# Substitutions in a minibinder against a MIR domain-containing protein

The target is a MIR domain-containing protein from Ecdysozoa, or possibly one domain of it: MRLQAIIWMFSMFFCAQGRGTQHVTCGSVVKLLNPYYKVRLHSHDVKYGSGSGQQSVTGTPQQEDHNSNWLLKGPVKKTCPRGELIKCGQVVRLEHLPTKRNLHSHQFSSPLSDKQEISAFGEDGEGDSGDEWMVMCDGEEWGRDESIMLRHVDTEVYLGVTGQQYGRPIHGQNEVVGLTRSGVQARWQTMEGVFINPSEFSDDSRLFHDPSEL

The starting minibinder has 69 residues: DESILEKELVDSEVVGPFNFKVLLLTVARNYGVDENDPEFVEAHREAVARQLSGKGRRRELLELFLRRR

Here is the predicted structure of the unmutated complex.
Amino acid sequence: MRLQAIIWMFSMFFCAQGRGTQHVTCGSVVKLLNPYYKVRLHSHDVKYGSGSGQQSVTGTPQQEDHNSNWLLKGPVKKTCPRGELIKCGQVVRLEHLPTKRNLHSHQFSSPLSDKQEISAFGEDGEGDSGDEWMVMCDGEEWGRDESIMLRHVDTEVYLGVTGQQYGRPIHGQNEVVGLTRSGVQARWQTMEGVFINPSEFSDDSRLFHDPSEL
Amino acid sequence: DESILEKELVDSEVVGPFNFKVLLLTVARNYGVDENDPEFVEAHREAVARQLSGKGRRRELLELFLRRR
């Protein structure tokens, strides 16, 4: 009885989730895990003391961290409607949900390794082309459990983790940088999040294109 | 509007430890609503409470989350 109940609950759980959440969509809010270093992409309102002086982006080993939530949205000049499947090769921005700044890079030196700095940039979701990242994945669409890479459009570096750790004031967090080579340091997997169901499974609402009409 | 909030709760899947504030911010950012508006916050709380009183798989996940906070 106990084993059968566990199997039944497990089967119901997969059926409920498997239909609308196998892929990543625009409007979803996700945490991104680097599986090799076991850190999630993190930011908070602590600015770099060097380089750009912009808000720091790091990797945190803490799973329950509100500062690891990133909103997926389209590039600067192109709307990606809520619920649209994100394709491999597609360009997106990642908005840091708590601070409304976008994952960003320019050719500044990172603090620990002198690689390309990664920062959170902008105000209230606004930024520039330095916020744009190409989703590098297999097949046609970004799978939720897939290990993917994020390639910076303007400079062609990969979002990655060096394994070097900060001291004060962000003690214990890992350095996140732009890497020129792909590999385990540049792999990211969606983990926790609010995954917006693909638009084909929701009401046929045009609200995604004009939210002012809500 | 309360119906839009209820649709968002049905039209999304929460994976992992659920956070009420994260869902509120997700909805606010997707619909361009001020996340600090007291009417929005209360409507969101009421929509979550109705989902918890209903029957279904999302209710079970929300209850587990609310007990862990």
């Amino acid at each position: 009885m106990r084993l059968q109940a566990i199997i039944w609950m497990f089967s119901m759980f997969f059926c409920a989730q498997g239909r609308g959440t196998q892929h990543v969509t625009c409007g979803s809010v996700v945490k991104l895990l680097n599986p090799y270093y076991k850190v999630r992409l993190h930011s908070h309102d602590v600015k770099y003391g060097s380089g750009s002086g912009q808000q720091s982006v790091t990797g945190t080993p803490q799973q329950e961290d509100h500062n690891s939530n990133w909103l997926l949205k389209g590039p600067v000049k192109k709307t990606c409607p809520r619920g649209e499947l994100i394709k491999c090769g597609q360009v997106v921005r990642l908005e840091h949900l708590p601070t409304k700044r976008n994952l960003h890079s320019h050719q500044f030196s990172s603090p620990l390794s002198d690689k390309q700095e990664i920062s959170a940039f902008g105000e209230d979701g606004e930024g520039d082309s330095g916020d744009e990242w190409m989703v590098m994945c297999d097949g046609e669409e970004w799978g939720r459990d897939e290990s993917i890479m994020l390639r910076h459009v303007d400079t062609e570096v990969y979002l990655g983790v060096t394994g070097q750790q900060y001291g004060r004031p962000i003690h214990g967090q890992n350095e996140v940088v732009g890497l020129t080579r792909s590999g385990v340091q540049a792999r990211w997997q969606t983990m926790e999040g609010v995954f917006i169901n693909p638009s084909e499974f929701s009401d046929d609402s045009r609200l995604f294109h004009d939210p002012s009409e809500l | 509007d309360e119906s839009i909030l209820e649709k968002e709760l049905v039209d999304s899947e929460v994976v992992g430890p659920f956070n009420f504030k994260v869902l509120l911010l997700t909805v606010a950012r997707n619909y361009g609503v001020d996340e600090n508006d007291p009417e929005f916050v209360e409507a969101h709380r009421e929509a979550v409470a109705r989902q918890l009183s209903g029957k279904g798989r999302r209710r079970e996940l929300l209850e587990l989350f609310l007990r862990r906070r």

The site centres on a target strand running from Met191 to Ile196. The binder's first strand pairs alongside it, with Asp11, Glu13 and Val15 making backbone hydrogen bonds to target Asn197, Phe195 and Gly193. The binder's first helix covers target Val29, Leu97 and Val194, and reaches a charged rim that includes target Arg82, Glu95 and Lys100.

Every structure and outcome here comes from computation, and none has been measured. Each mutant is built on and compared with the template, the best design so far, and only a predicted improvement replaces it.

## 1. Valine 15 to proline

What does proline at this first-strand position do to the interaction? It is predicted to loosen it severely. Val15 rests against target Phe195 and bonds to the backbone of Gly193, whereas the mutant cannot be placed reliably on the target. Proline lacks an amide hydrogen and constrains the backbone, so it may disrupt pairing that this template depends on.

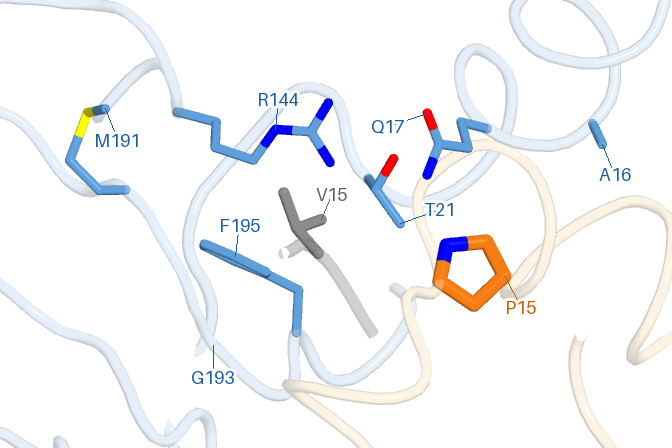
Valine 15 to proline, with the old side chain gray, the new one orange and target residues, including Gly193 and Phe195, blue. Each close-up shows one of several predicted models, with close polar atoms joined by dashes; the text follows the consensus of the predictions, so the two can differ.

## 2. Leucine 23 to methionine

In what direction, if any, does methionine in the first helix move binding? Upward, by prediction, and this mutant becomes the template. Both side chains lie against target Val194. Flexible methionine may suit the shifted pose, but the contact alone does not explain the gain.

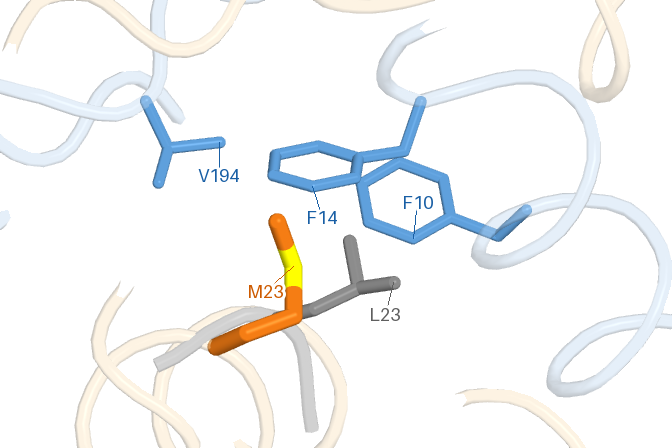
Leucine 23 to methionine, beside target Phe10, Phe14 and Val194.

## 3. Valine 15 to proline, with Met23 present

Is proline affinity-enhancing, affinity-reducing or neutral on this template? It is computed to be strongly affinity-reducing. Val15 touches target Glu192 and Phe195 and keeps its backbone bond to Gly193. With proline, no dependable binding pose emerges, which suggests that Met23 cannot make up for a disturbed strand.

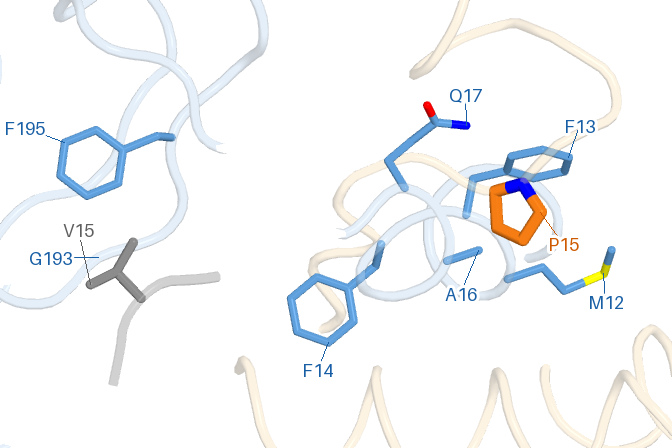
Valine 15 to proline, with target residues including Gln17, Gly193 and Phe195.

## 4. Serine 12 to valine

Is the binder worse with valine at this first-strand position? No, it is expected to bind about as well, so the template stands. Ser12 meets target Ile196, and valine reaches Val194 too. A branched, nonpolar residue suits both a strand and these neighbours, yet the added contact brings no clear benefit.

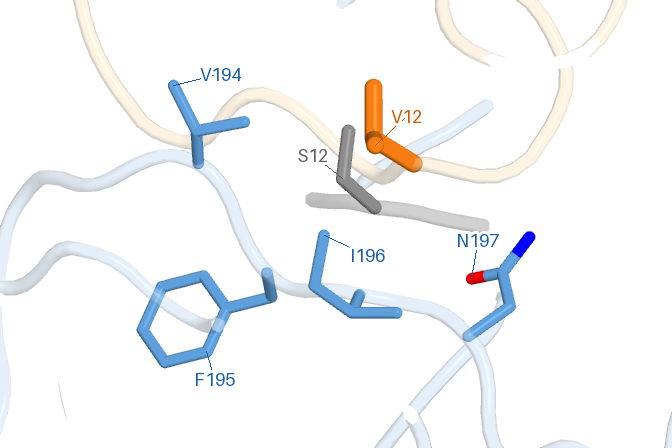
Serine 12 to valine, alongside target Val194, Phe195, Ile196 and Asn197.

## 5. Leucine 9 to isoleucine

What does this swap, earlier in the same strand, do to the interaction? Nothing notable: the modelled interaction holds. The pose moves, but neither isomer keeps a contact with the target, and Leu9 stays.

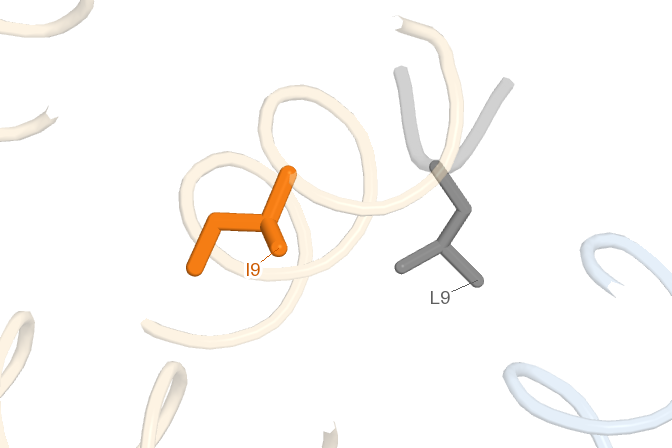
Leucine 9 to isoleucine, with no target residue near enough to draw.

## 6. Lysine 7 to glutamine

Which way does removing this first-strand charge move binding? Neither way, as predicted binding stays put. Neither lysine nor glutamine engages the target consistently, so the charge probably matters little to the interface.

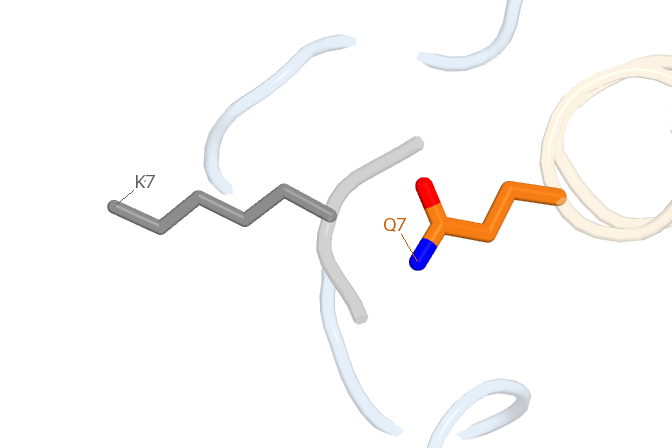
Lysine 7 to glutamine, with no target residue in drawing range.

## 7. Phenylalanine 65 to threonine

Does a small polar residue in the second strand enhance affinity, reduce it or leave it alone? The prediction is neutral. Neither residue has a lasting target contact. As the binder resettles, its Asn19 gains a hydrogen bond to target His66 while its Arg29 nears the similarly positive target Lys73, changes that may offset each other.

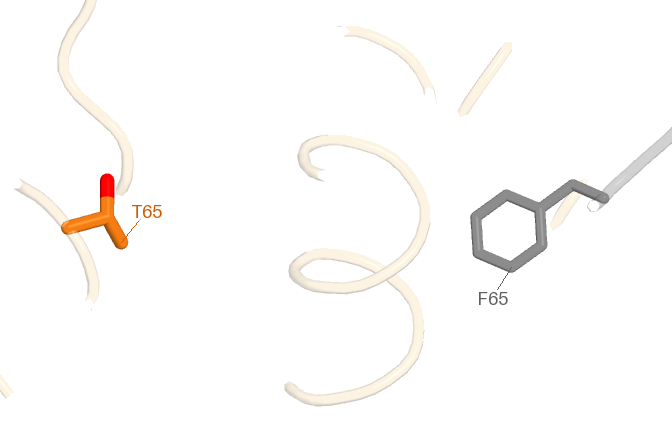
Phenylalanine 65 to threonine, with no target residue close enough to show.

## 8. Proline 17 to glutamate

Does glutamate in the loop after the first strand make a worse binder? No, computed binding is about the same. Pro17 only grazes target Glu64, and glutamate puts a second negative charge near it. An exposed loop may have room to soften that repulsion.

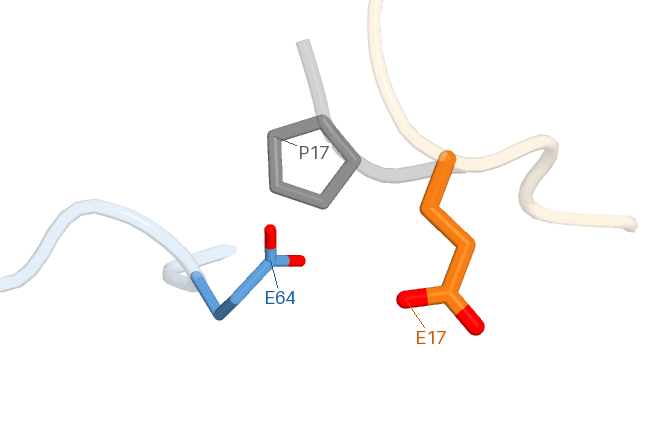
Proline 17 to glutamate, near target Glu64.

## 9. Valine 15 to proline, lysine 21 to glutamate and lysine 55 to serine

What do these three substitutions do to the interaction? Together they are predicted to loosen it greatly. Position 15 loses its contacts with target Glu192 and Phe195 and its backbone bond to Gly193. Binder positions 21, in the first helix, and 55, in a loop, have no stable target partner before or after.

Elsewhere, binder Arg29 loses a salt bridge to target Asp124, while binder Asn19 gains a hydrogen bond to target His66. Proline is the likeliest cause, since mutant 3 shows its effect alone on this template.

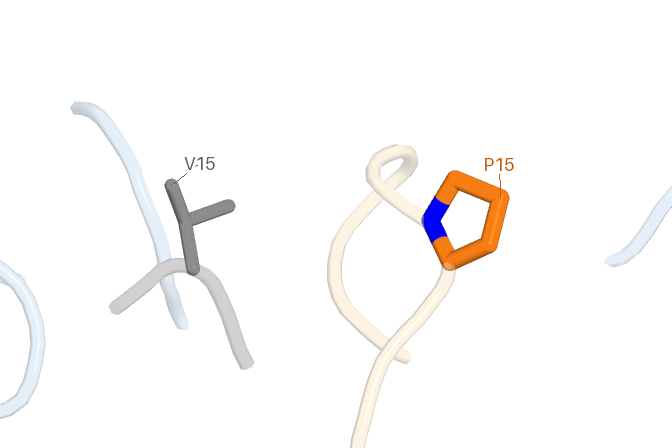
Valine 15 to proline, with no target residue near enough to appear.

## 10. Serine 12 to valine, phenylalanine 18 to leucine and glutamate 60 to leucine

In what direction does this trio move binding? Predicted binding goes up, and all three substitutions enter the template. Where Ser12 meets only target Ile196, Val12 spans Val194, Phe195 and Ile196. Binder Phe18 and Glu60 have no regular partners, but Leu18, in the loop, brushes target Val194, and Leu60, in the second strand, skims target Ser11 and Phe13.

Binder Asp11 also gains a hydrogen bond and packing with target Asn197, though binder Arg29 approaches target Lys73. Broader nonpolar contact is a plausible reason for the gain, but no single substitution can take the credit, and Val12 alone is neutral in mutant 4.

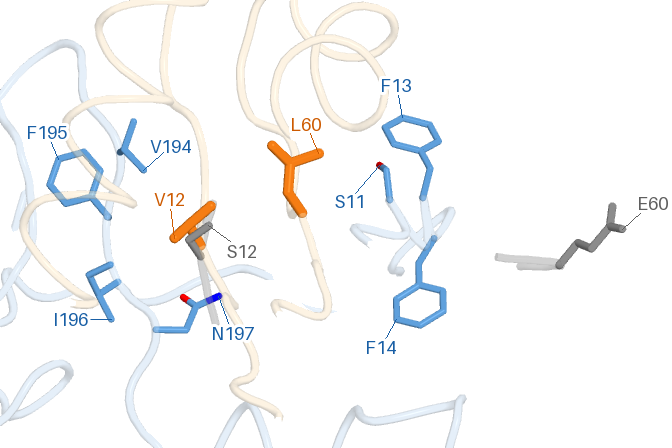
Serine 12 to valine and glutamate 60 to leucine, with target Ser11, Phe13, Phe14 and Val194 through Asn197.

## 11. Histidine 44 to leucine

Is leucine in the second helix affinity-enhancing, affinity-reducing or neutral? It is modelled as affinity-enhancing, and it joins the template. His44 leans on target Met9, whereas leucine has no persistent target contact, so the benefit looks indirect.

In the new pose, binder Arg29 settles against target Leu71 and binder Arg57 leaves the vicinity of positive target Arg144, although binder Leu62 also loses touch with target Met9. New packing and reduced repulsion may outweigh those losses.

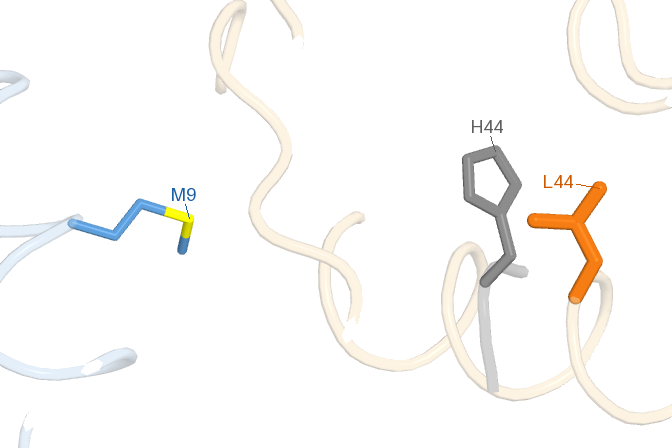
Histidine 44 to leucine, near target Met9.

## 12. Arginine 57 to leucine

Is the binder worse with leucine at this loop position? Yes, it is predicted to bind worse. Arg57 lies against target Phe10, and leucine fails to keep that contact. Arginine's long side chain and flat, charged tip may suit the aromatic ring better.

The shifted binder gains contacts through Glu8 and Val10, but loses hydrogen bonds from Asp11 to target Asn197 and from Tyr31 to target Arg82.

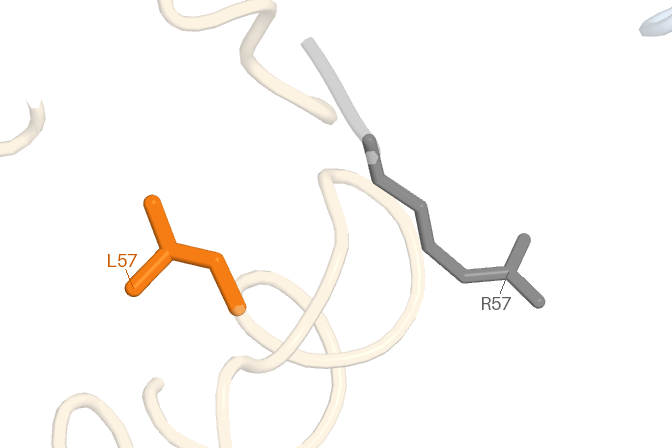
Arginine 57 to leucine, with no target residue close enough to draw.

## 13. Tyrosine 31 to aspartate

What does an acid at this first-helix position do to the interaction? In the model, it loosens it. Tyr31 both hydrogen-bonds to target Arg82 and nestles against it. Aspartate forms a salt bridge instead, while binder Asn30 loses its backbone hydrogen bond to that arginine and binder Arg29 moves against positive target Lys100. Charge pairing apparently cannot replace the fit that tyrosine provides.

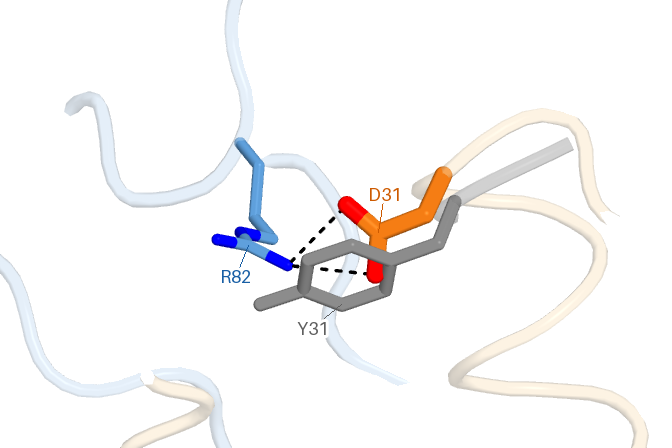
Tyrosine 31 to aspartate, beside target Arg82.

## 14. Methionine 23 to leucine

Which way does restoring the original leucine move binding? Computed binding stays level, so Met23 remains. Methionine sits against target Val194, which leucine only just reaches. The advantage seen in mutant 2 seems to depend on the rest of the binder.

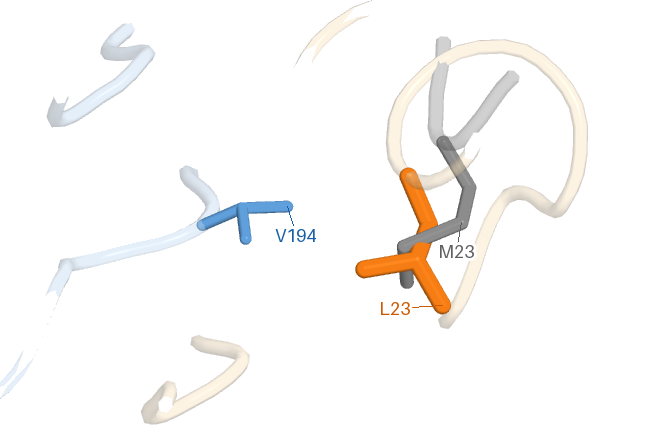
Methionine 23 to leucine, next to target Val194.

## 15. Valine 41 to isoleucine, leucine 52 to proline and lysine 55 to serine

How does this set, in the second helix and a loop, affect affinity? It is predicted to be affinity-neutral and is not kept. None of these positions holds a target contact before or after. Binder Phe40 picks up target Ile7, and binder Arg29 trades one positive neighbour, target Lys73, for another, Lys100. Even proline, which often disrupts helices, carries no evident cost in this combination.

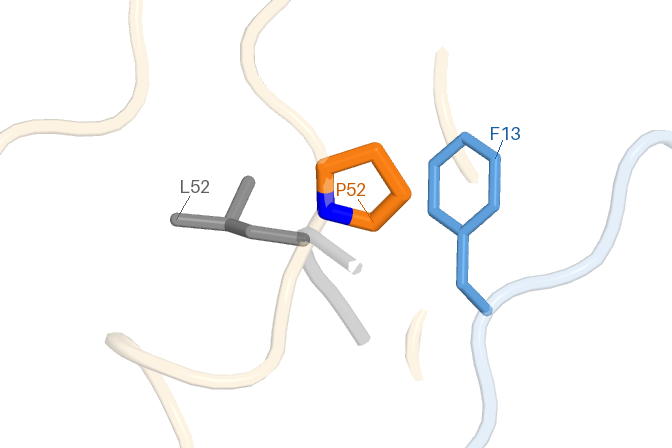
Leucine 52 to proline, near target Phe13.

## 16. Valine 15 to proline, with Leu44 in the template

Is this template a worse binder with proline at position 15? No, here it is predicted to bind about the same, and Val15 stays. Proline gives up valine's backbone bond to target Gly193 and its contact with Glu192, but keeps Phe195 and adds Arg144.

That backbone bond is therefore not always required. The substitutions from mutants 10 and 11 may support the binder well enough to absorb its loss.

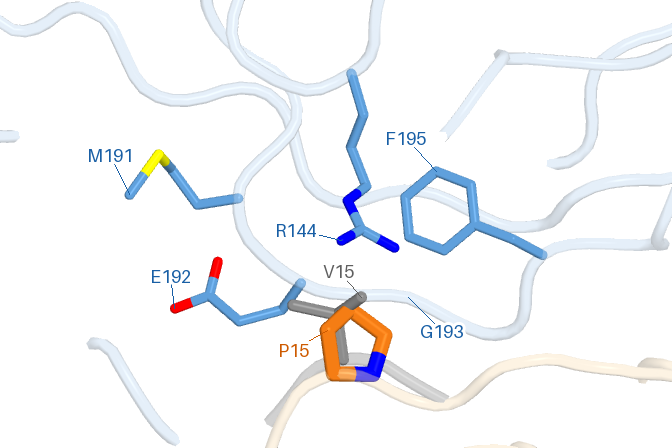
Valine 15 to proline, among target Arg144, Met191, Glu192, Gly193 and Phe195.

## 17. Arginine 57 to methionine

What does methionine in this loop do to the interaction? It is expected to loosen it. As with leucine, the contact with target Phe10 disappears. A long, flexible side chain is apparently not enough, which points to arginine's extra reach or its charged group.

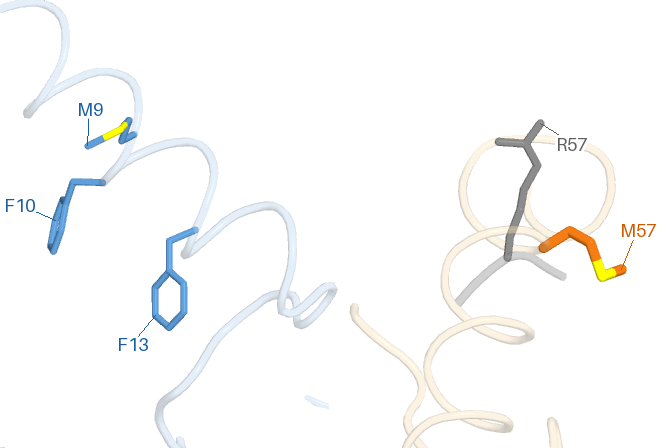
Arginine 57 to methionine, near target Met9, Phe10 and Phe13.

## The resulting design

The best design is mutant 11, which is predicted to bind far better than the start. It carries serine 12 to valine, phenylalanine 18 to leucine, leucine 23 to methionine, histidine 44 to leucine and glutamate 60 to leucine.

Its sequence is: DESILEKELVDVEVVGPLNFKVMLLTVARNYGVDENDPEFVEALREAVARQLSGKGRRRLLLELFLRRR

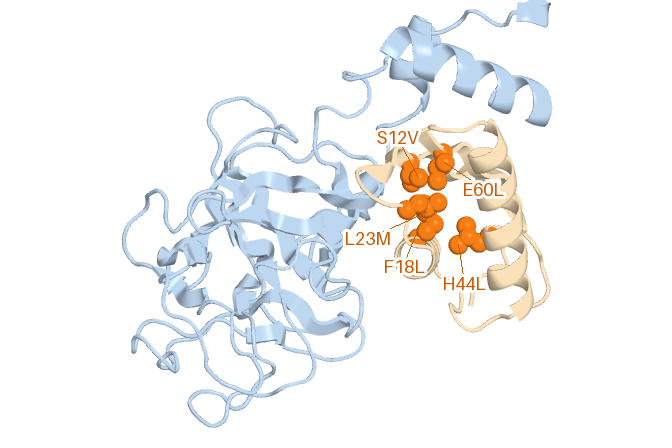
The whole final complex, with the target pale blue, the binder pale orange and side chains that differ from the start as orange spheres.

## What this target wants

The predictions favor a binder strand paired with the target's through Asp11, Glu13 and Val15, with nonpolar side chains over target Val194, Phe195 and Ile196. Valine suits binder positions 12 and 15, and methionine at 23 matches or beats leucine. Leucine is favored at 44, probably indirectly, while leucines at 18 and 60 are supported only as a set with Val12.

Around that core, the models favor tyrosine at binder position 31 against target Arg82, and arginine at 57 against target Phe10. Binder Asn19, Thr26, Arg29, Asn30 and Glu35 also form part of the interface, though no mutant tests them.

The predictions argue against aspartate at 31 and leucine or methionine at 57. Proline at 15 is risky, being tolerated only in the most developed template. Substitutions away from the target mostly change little, and a new contact or salt bridge does not by itself mean better predicted binding.